# Fitting an antibody to a PepSY-like domain

The starting design was an antibody Fv for which modelling found no reliable placement on its target, a putative beta-lactamase-inhibitor-like PepSY-like domain-containing protein from Chitinophagaceae. None of these antibodies was made or assayed; all structures and binding effects are predictions.

Target: MKMLMLLAVLLTGSAALAQDVPASQVPASITKAFRAKFPRTTGLDWEKKGNLYEADFDVNMVDHKALFDETGKLVAFKRDIRNADLPAAVKKTIQADYKDYRIDDVQRLERNGEVYYQVELDGKPGDQKLVFTKDGKVDSTQQYW

Starting design: VH: QVQLVQSGAEVKKPGSSVKVSCKASGGDFSYFEISWVRQAPGQGLEWMGSIIVIEDTTNYAQKFQGRVTITADESTSTAYMELSSLRSEDTAVYYCARLTRRRFDHWGQGTLVTVSS VL: DIQMTQSPSSVSASVGDRVTITCRASQGISKYLNWYQQKPGKAPKLLIYAAKSLQSGVPSRFSGSGSGTDFTLTISSLQPEDFATYYCQQSYSDFTFGQGTKVEIK

This is the structural model for those sequences.
Amino acid sequence: MKMLMLLAVLLTGSAALAQDVPASQVPASITKAFRAKFPRTTGLDWEKKGNLYEADFDVNMVDHKALFDETGKLVAFKRDIRNADLPAAVKKTIQADYKDYRIDDVQRLERNGEVYYQVELDGKPGDQKLVFTKDGKVDSTQQYW
Amino acid sequence: QVQLVQSGAEVKKPGSSVKVSCKASGGDFSYFEISWVRQAPGQGLEWMGSIIVIEDTTNYAQKFQGRVTITADESTSTAYMELSSLRSEDTAVYYCARLTRRRFDHWGQGTLVTVSS
Amino acid sequence: DIQMTQSPSSVSASVGDRVTITCRASQGISKYLNWYQQKPGKAPKLLIYAAKSLQSGVPSRFSGSGSGTDFTLTISSLQPEDFATYYCQQSYSDFTFGQGTKVEIK
Repeated sequence: MKMLMLLAVLLTGSAALAQDVPASQVPASITKAFRAKFPRTTGLDWEKKGNLYEADFDVNMVDHKALFDETGKLVAFKRDIRNADLPAAVKKTIQADYKDYRIDDVQRLERNGEVYYQVELDGKPGDQKLVFTKDGKVDSTQQYW
Repeated sequence: QVQLVQSGAEVKKPGSSVKVSCKASGGDFSYFEISWVRQAPGQGLEWMGSIIVIEDTTNYAQKFQGRVTITADESTSTAYMELSSLRSEDTAVYYCARLTRRRFDHWGQGTLVTVSS
Repeated sequence: DIQMTQSPSSVSASVGDRVTITCRASQGISKYLNWYQQKPGKAPKLLIYAAKSLQSGVPSRFSGSGSGTDFTLTISSLQPEDFATYYCQQSYSDFTFGQGTKVEIK
């Protein structure tokens, strides 16, 4: 009898209703973890997304977001980067496969210990929101955040 | 729901100073960057300066350098803007606004400062 | 410093009209342009940030476009509550506002 072990993909509710959360209603474990990881930030706002808490904030005028679970574990974070900061392999894929698109927005994403690059491409027949691995492959299993 | 509530209107004489307050609620004030923006009657908007509250770091527009002082009191969640050596051309509505991710996403209601003899 | 020039200075329009306002930066500012609406006696209200991103709670009839030096705010079907003054503002290096565009009843 063969037991097939299915790897459960955690579906985060990034498309779920986001609710603004006053700082006073954010669990202390989360605010403590946030201050430890991101000690000097501005513009901090909190949202609840399902069971996760999202911090939106700035570091030196660079937009950042971080997701914490209810226990205070940092499960994902991302920041804006320049186009020049994209890995060469990612730029190569964009030039080869999306030549009629313009890069509109780029972010470095860290999720569950793995690094990804989120790229918004503006073009026809419509804008593309893509998650790339560092070696330039589009990873359709990763939800654009 | 961040809210910014400013002190009331003031009438001042030339050569005096004015200090306008901006009380914040609905967020973590230590993480705010508060800017001051003024608008003379019938005119556009002019940025004056800002403070990063937790850093106690100020930036001033060059036009106002030496006349403006921006401070914050974390214990009362209140930012202040003081403008000295007032002239009639300083008559304006003074706004506080929160700077967030390269934009002013929340504004106070404005404080009219009238400078007249 | 970066100067922002809006066109036109004023627009006379009717309810239901499509209104287009342009903003030009004196140098490249990438996507770092915001649009604000201001009604008489009120504080400005953020409408659009990063050239085209709609602020939460802003009706979808407002849209923004452009990058670099040339930017556009469009109101697809003007409503009575849209008669106001509109400002662009660059956030690339500091904070410079355009001179404003007044949208008024024809």

Residues are numbered sequentially along each chain, not by an antibody numbering scheme.

## 1. Heavy-chain Y31->N/E33->A

The heavy-chain CDR-H1 mutations Y31->N/E33->A were predicted to be highly beneficial and were carried forward. The antibody now settled into a defined position, with N31 making a backbone-to-backbone hydrogen bond to target G43 and A33 grazing target T42. Removing a bulky ring, or a negative charge near an acidic surface, may have allowed this approach, but neither mutation was tried alone.

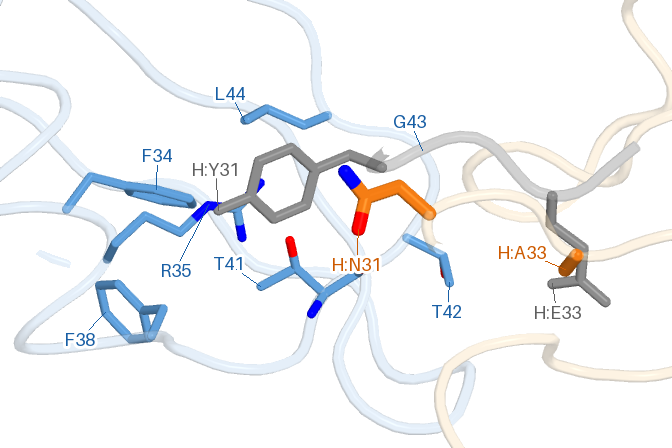
Heavy-chain Y31->N/E33->A near target T42, G43 and L44, with old side chains gray, new ones orange and target residues blue. Here and below, any dashes link polar atoms that lie close in one sampled model; the text goes by what most predictions agree on, which may be fewer bonds.

## 2. Heavy-chain I52->L

Heavy-chain I52->L was computed to be strongly unfavorable against the best design so far. In CDR-H2, I52 had rested against target N60 and M61; with leucine, the complex became uncertain. These side chains are equal in size, which suggests that the position of the branch mattered.

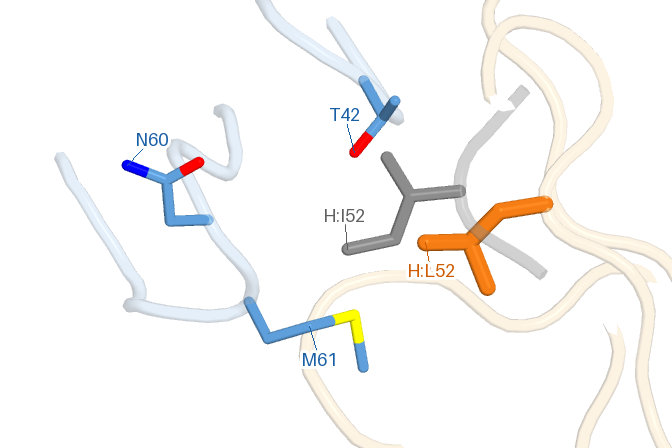
Heavy-chain I52->L beside target T42, N60 and M61.

## 3. Heavy-chain I52->F/L99->E

Heavy-chain I52->F/L99->E greatly underperformed in silico. Both original residues had packed against target M61, and the variant could not be placed reliably. A larger ring may have crowded the methionine, while a carboxylate would be a poor partner for its nonpolar side chain.

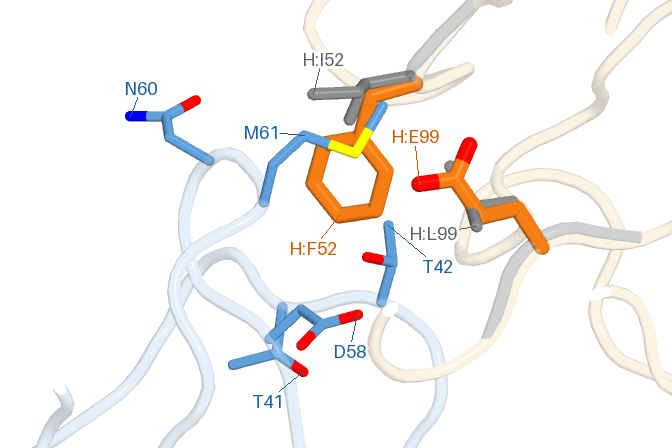
Heavy-chain I52->F/L99->E, overlaid on the earlier design's pose, near target D58, N60 and M61.

## 4. Heavy-chain N31->V/I54->V

With heavy-chain N31->V/I54->V, the modelled interaction got much weaker. N31 had bonded to target G43, while I54 had lain against target R40 and hydrogen-bonded to it through its own backbone. No clear binding mode remained. Valine can make the same backbone bonds, so altered loop shape or packing is a possible cause.

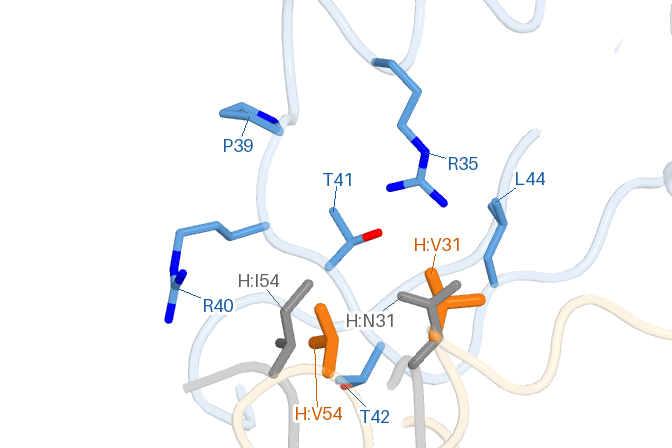
Heavy-chain N31->V/I54->V near target R40, T41 and T42.

## 5. Heavy-chain E55->Y

Heavy-chain E55->Y was predicted to be deleterious. The glutamate's salt bridge with target R40 gave way to tyrosine packing and a hydrogen bond to the R40 backbone. Among other shifts, light-chain K52 gained a salt bridge to target D127, and heavy-chain R102 lost one to target D63. The new contacts apparently did not repay the lost charge pairs.

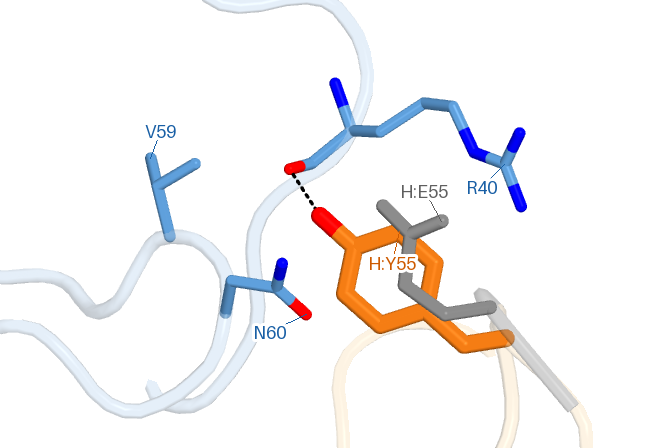
Heavy-chain E55->Y beside target R40, V59 and N60.

## 6. Heavy-chain R101->Q

Heavy-chain R101->Q, in CDR-H3, was computed to be highly unfavorable. The arginine had formed a salt bridge with target D45, hydrogen-bonded to the backbones of target G43 and D56, and lain along target D56 to D58. Shorter, uncharged glutamine probably could not sustain this network, and the antibody lost its defined position.

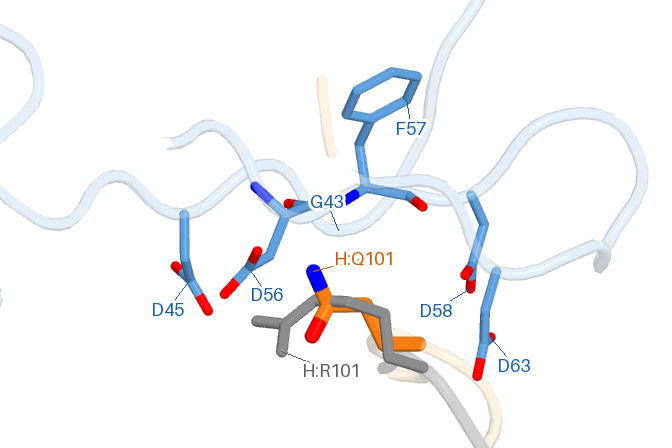
Heavy-chain R101->Q among target G43, D45, D56 and D58.

## 7. Heavy-chain R101->F

Heavy-chain R101->F made the modelled interaction far weaker. Phenylalanine offered bulk, but neither a charge for target D45 nor side-chain hydrogen bonds, and no dependable complex emerged. Filling space seemed insufficient in this acidic patch.

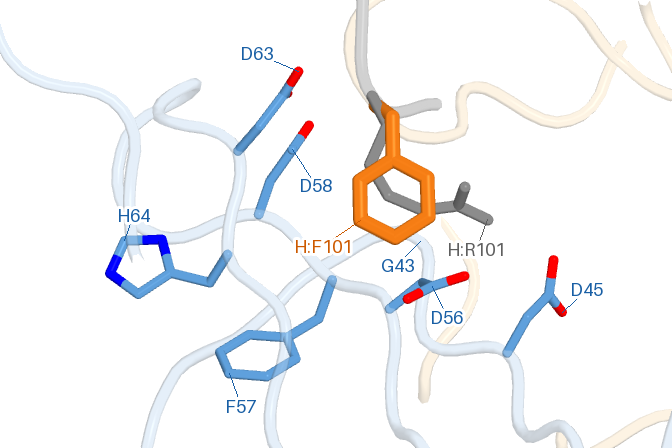
Heavy-chain R101->F among target D45, D56, F57 and D58.

## 8. Heavy-chain I52->H/R101->Y

Heavy-chain I52->H/R101->Y underperformed in silico by a wide margin. Polar rings replaced both the isoleucine against target M61 and the arginine paired with target D45, leaving the placement unresolved. Given the earlier single mutations, either replacement might have been enough.

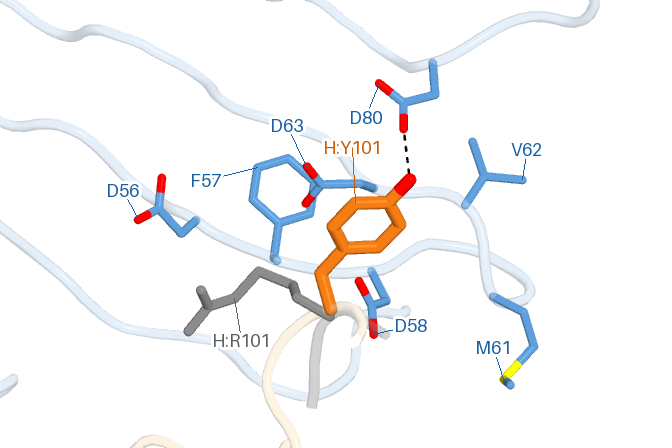
Heavy-chain R101->Y near target D56, D58 and D63.

## 9. Heavy-chain N31->Y/light-chain S30->D

Heavy-chain N31->Y/light-chain S30->D was predicted to be severely deleterious. N31 had bonded to target G43, and S30 to the backbone of target D104; the variant had no settled position. The restored tyrosine may have been too bulky, or the new aspartate repelled by D104.

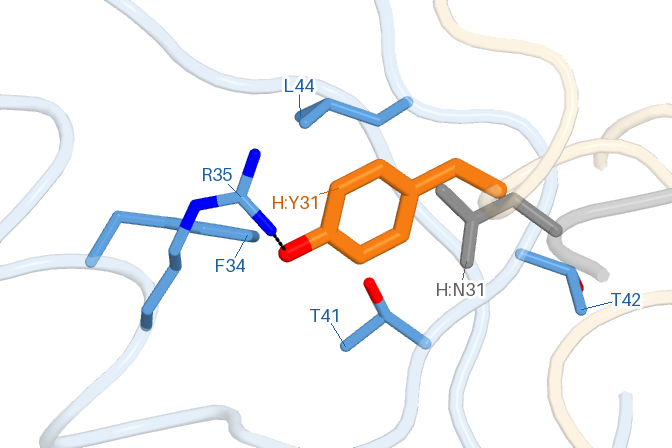
Heavy-chain N31->Y near target T41, T42 and L44.

## 10. Heavy-chain F32->Q/R102->K

The modelled interaction got weaker with heavy-chain F32->Q/R102->K. Residue 32 only brushed target T42 before and after. K102 still lay against target D63 but lacked the arginine's salt bridges to target D63 and D80, while light-chain K31 gained contact with target D105. Lysine may span two carboxylates less readily, although F32->Q could also have contributed.

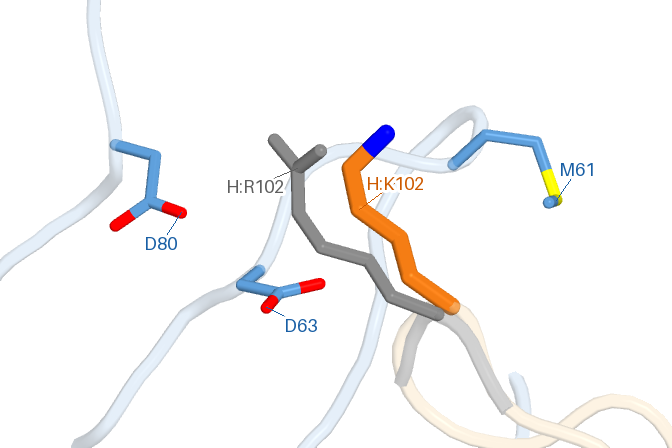
Heavy-chain R102->K beside target M61, D63 and D80.

## 11. Heavy-chain S50->A/L99->A

Heavy-chain S50->A/L99->A was computed to be very unfavorable. L99 had packed against target M61, which S50 only skimmed, and the variant found no convincing fit. Trimming the leucine plausibly removed hydrophobic cover from the methionine, though this step did not isolate that effect.

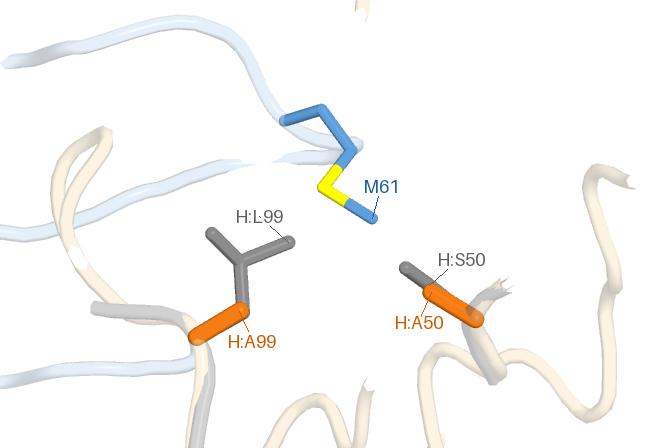
Heavy-chain S50->A/L99->A, overlaid on the earlier design's pose, around target M61.

## 12. Heavy-chain E55->L

Heavy-chain E55->L was predicted to be strongly deleterious. Leucine could not keep the salt bridge to target R40, and the complex became ill defined. It also lacks the hydrogen-bonding group of tyrosine, which may explain why step 5 cost less.

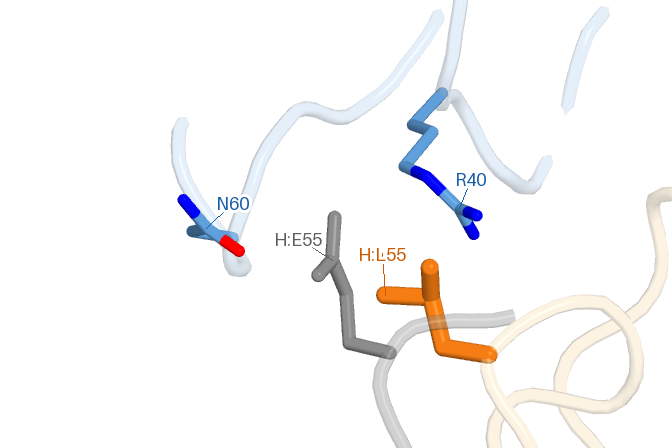
Heavy-chain E55->L beside target R40 and N60.

## 13. Heavy-chain I54->K/light-chain Y32->G

In silico, heavy-chain I54->K/light-chain Y32->G underperformed severely. I54 had leaned on target R40, and Y32 had hydrogen-bonded to target D80 and D105. No trustworthy placement survived, perhaps because lysine repelled R40, glycine gave up those bonds, or both.

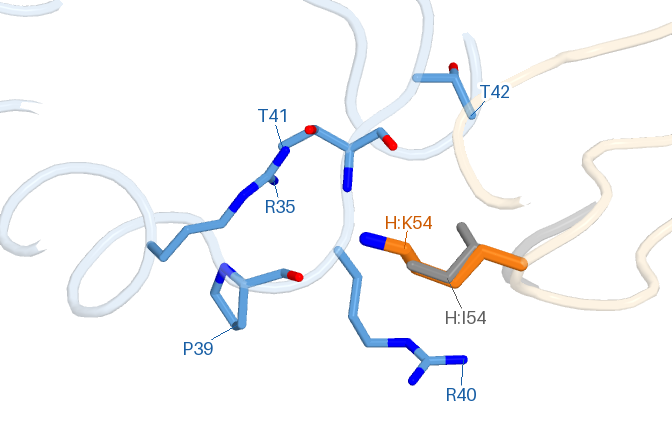
Heavy-chain I54->K, overlaid on the earlier design's pose, near target P39, R40 and T41.

## 14. Light-chain Y32->K

Light-chain Y32->K, in CDR-L1, made the modelled interaction much stronger and joined the step 1 mutations in the best design so far. A salt bridge to target D80 replaced the tyrosine's hydrogen bonds to target D80 and D105, suggesting that this acidic patch preferred a full positive charge.

The heavy chain adjusted too: E55 packed against target R40, N59 met target M61, and R102 bonded to the M61 backbone. Heavy-chain I54 lost its hydrogen bond to R40, and R102 its salt bridge to target D63.

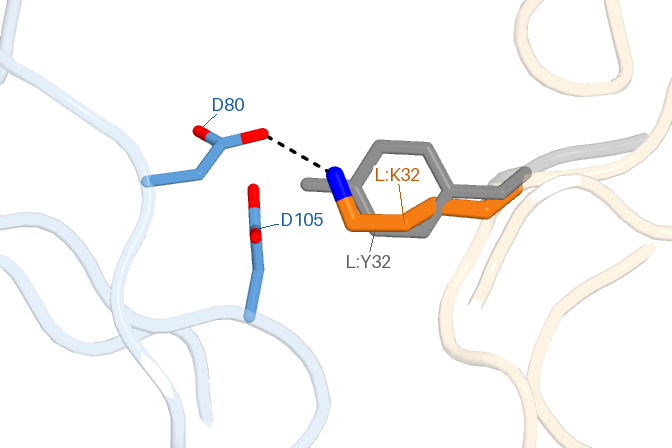
Light-chain Y32->K beside target D80 and D105.

## 15. Heavy-chain N31->Y/I52->Y

Against that new best design, heavy-chain N31->Y/I52->Y was computed to be highly unfavorable. N31 had bonded to target G43, and I52 had fitted against target N60 and M61. With two large rings there, the binding mode became uncertain, possibly through crowding.

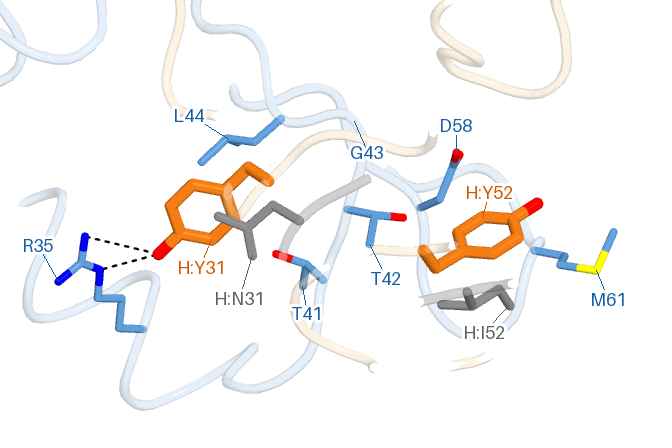
Heavy-chain N31->Y/I52->Y near target T42, G43 and M61.

## 16. Heavy-chain R101->S/light-chain S30->W

Heavy-chain R101->S/light-chain S30->W was predicted to be very deleterious. The mutations removed the salt-bridge partner of target D45 and put a large ring where serine had bonded to target D104. The antibody could no longer be positioned reliably. Losing arginine had been costly on its own, so the tryptophan's effect remained unknown.

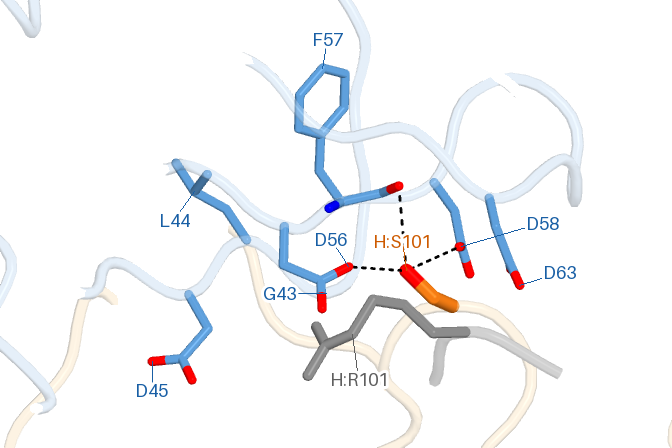
Heavy-chain R101->S among target G43, D45, D56 and D58.

## 17. Heavy-chain S30->R/light-chain S30->N

Heavy-chain S30->R/light-chain S30->N outperformed the best design so far in silico and was kept. Heavy-chain R30 lightly touched target T41 and T42, where serine had made no lasting contact. Light-chain N30 stayed against target D104 but hydrogen-bonded to target N83 instead.

Heavy-chain N31 gained packing against target T42 and hydrogen bonds to the target G43 and L44 backbones, while heavy-chain T100 and R101 lost some packing. The benefit could not be assigned to either mutation alone.

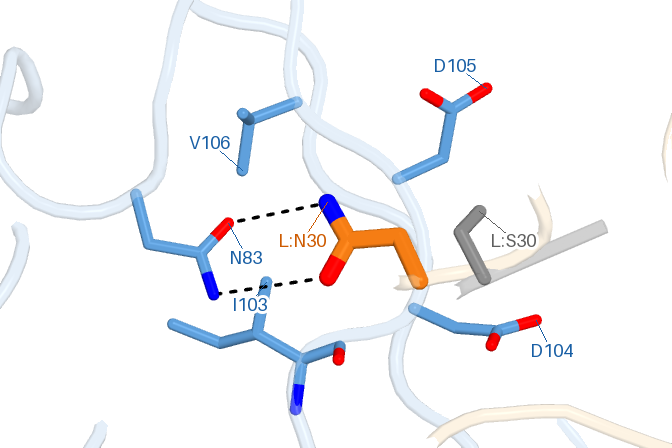
Light-chain S30->N near target N83, D104 and D105.

## The final design and what the target favors

The step 17 design was the best overall, far outperforming the start in silico with a confidently modelled interface. It carried heavy-chain S30->R/Y31->N/E33->A and light-chain S30->N/Y32->K.

Final design: VH: QVQLVQSGAEVKKPGSSVKVSCKASGGDFRNFAISWVRQAPGQGLEWMGSIIVIEDTTNYAQKFQGRVTITADESTSTAYMELSSLRSEDTAVYYCARLTRRRFDHWGQGTLVTVSS VL: DIQMTQSPSSVSASVGDRVTITCRASQGINKKLNWYQQKPGKAPKLLIYAAKSLQSGVPSRFSGSGSGTDFTLTISSLQPEDFATYYCQQSYSDFTFGQGTKVEIK

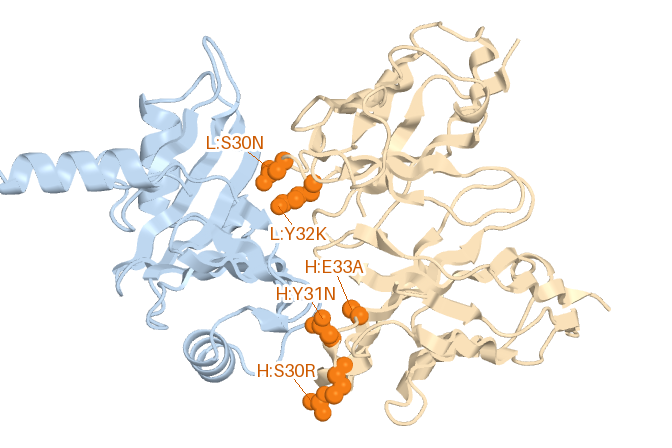
The final complex, with the target pale blue, the antibody pale orange and side chains that differ from the start as orange spheres.

The predictions favor positive side chains facing the target's acidic residues: heavy-chain R101 at D45 and light-chain K32 at D80, accompanied in the final model by light-chain K31 at E120. Target R40 calls for the opposite charge, supplied by heavy-chain E55. Around target M61, they favor aliphatic packing from heavy-chain I52 and, less certainly, L99. Compact hydrogen-bonding asparagines at heavy-chain 31 and light-chain 30 appear suitable, as do heavy-chain I54 and R102, though these positions changed only in pairs.

The predictions argue against replacing heavy-chain R101, neutralizing heavy-chain E55 or reshaping heavy-chain I52, even to leucine. Paired mutations also caution against a large ring at heavy-chain 31 and against placing like charges beside target R40 or D104.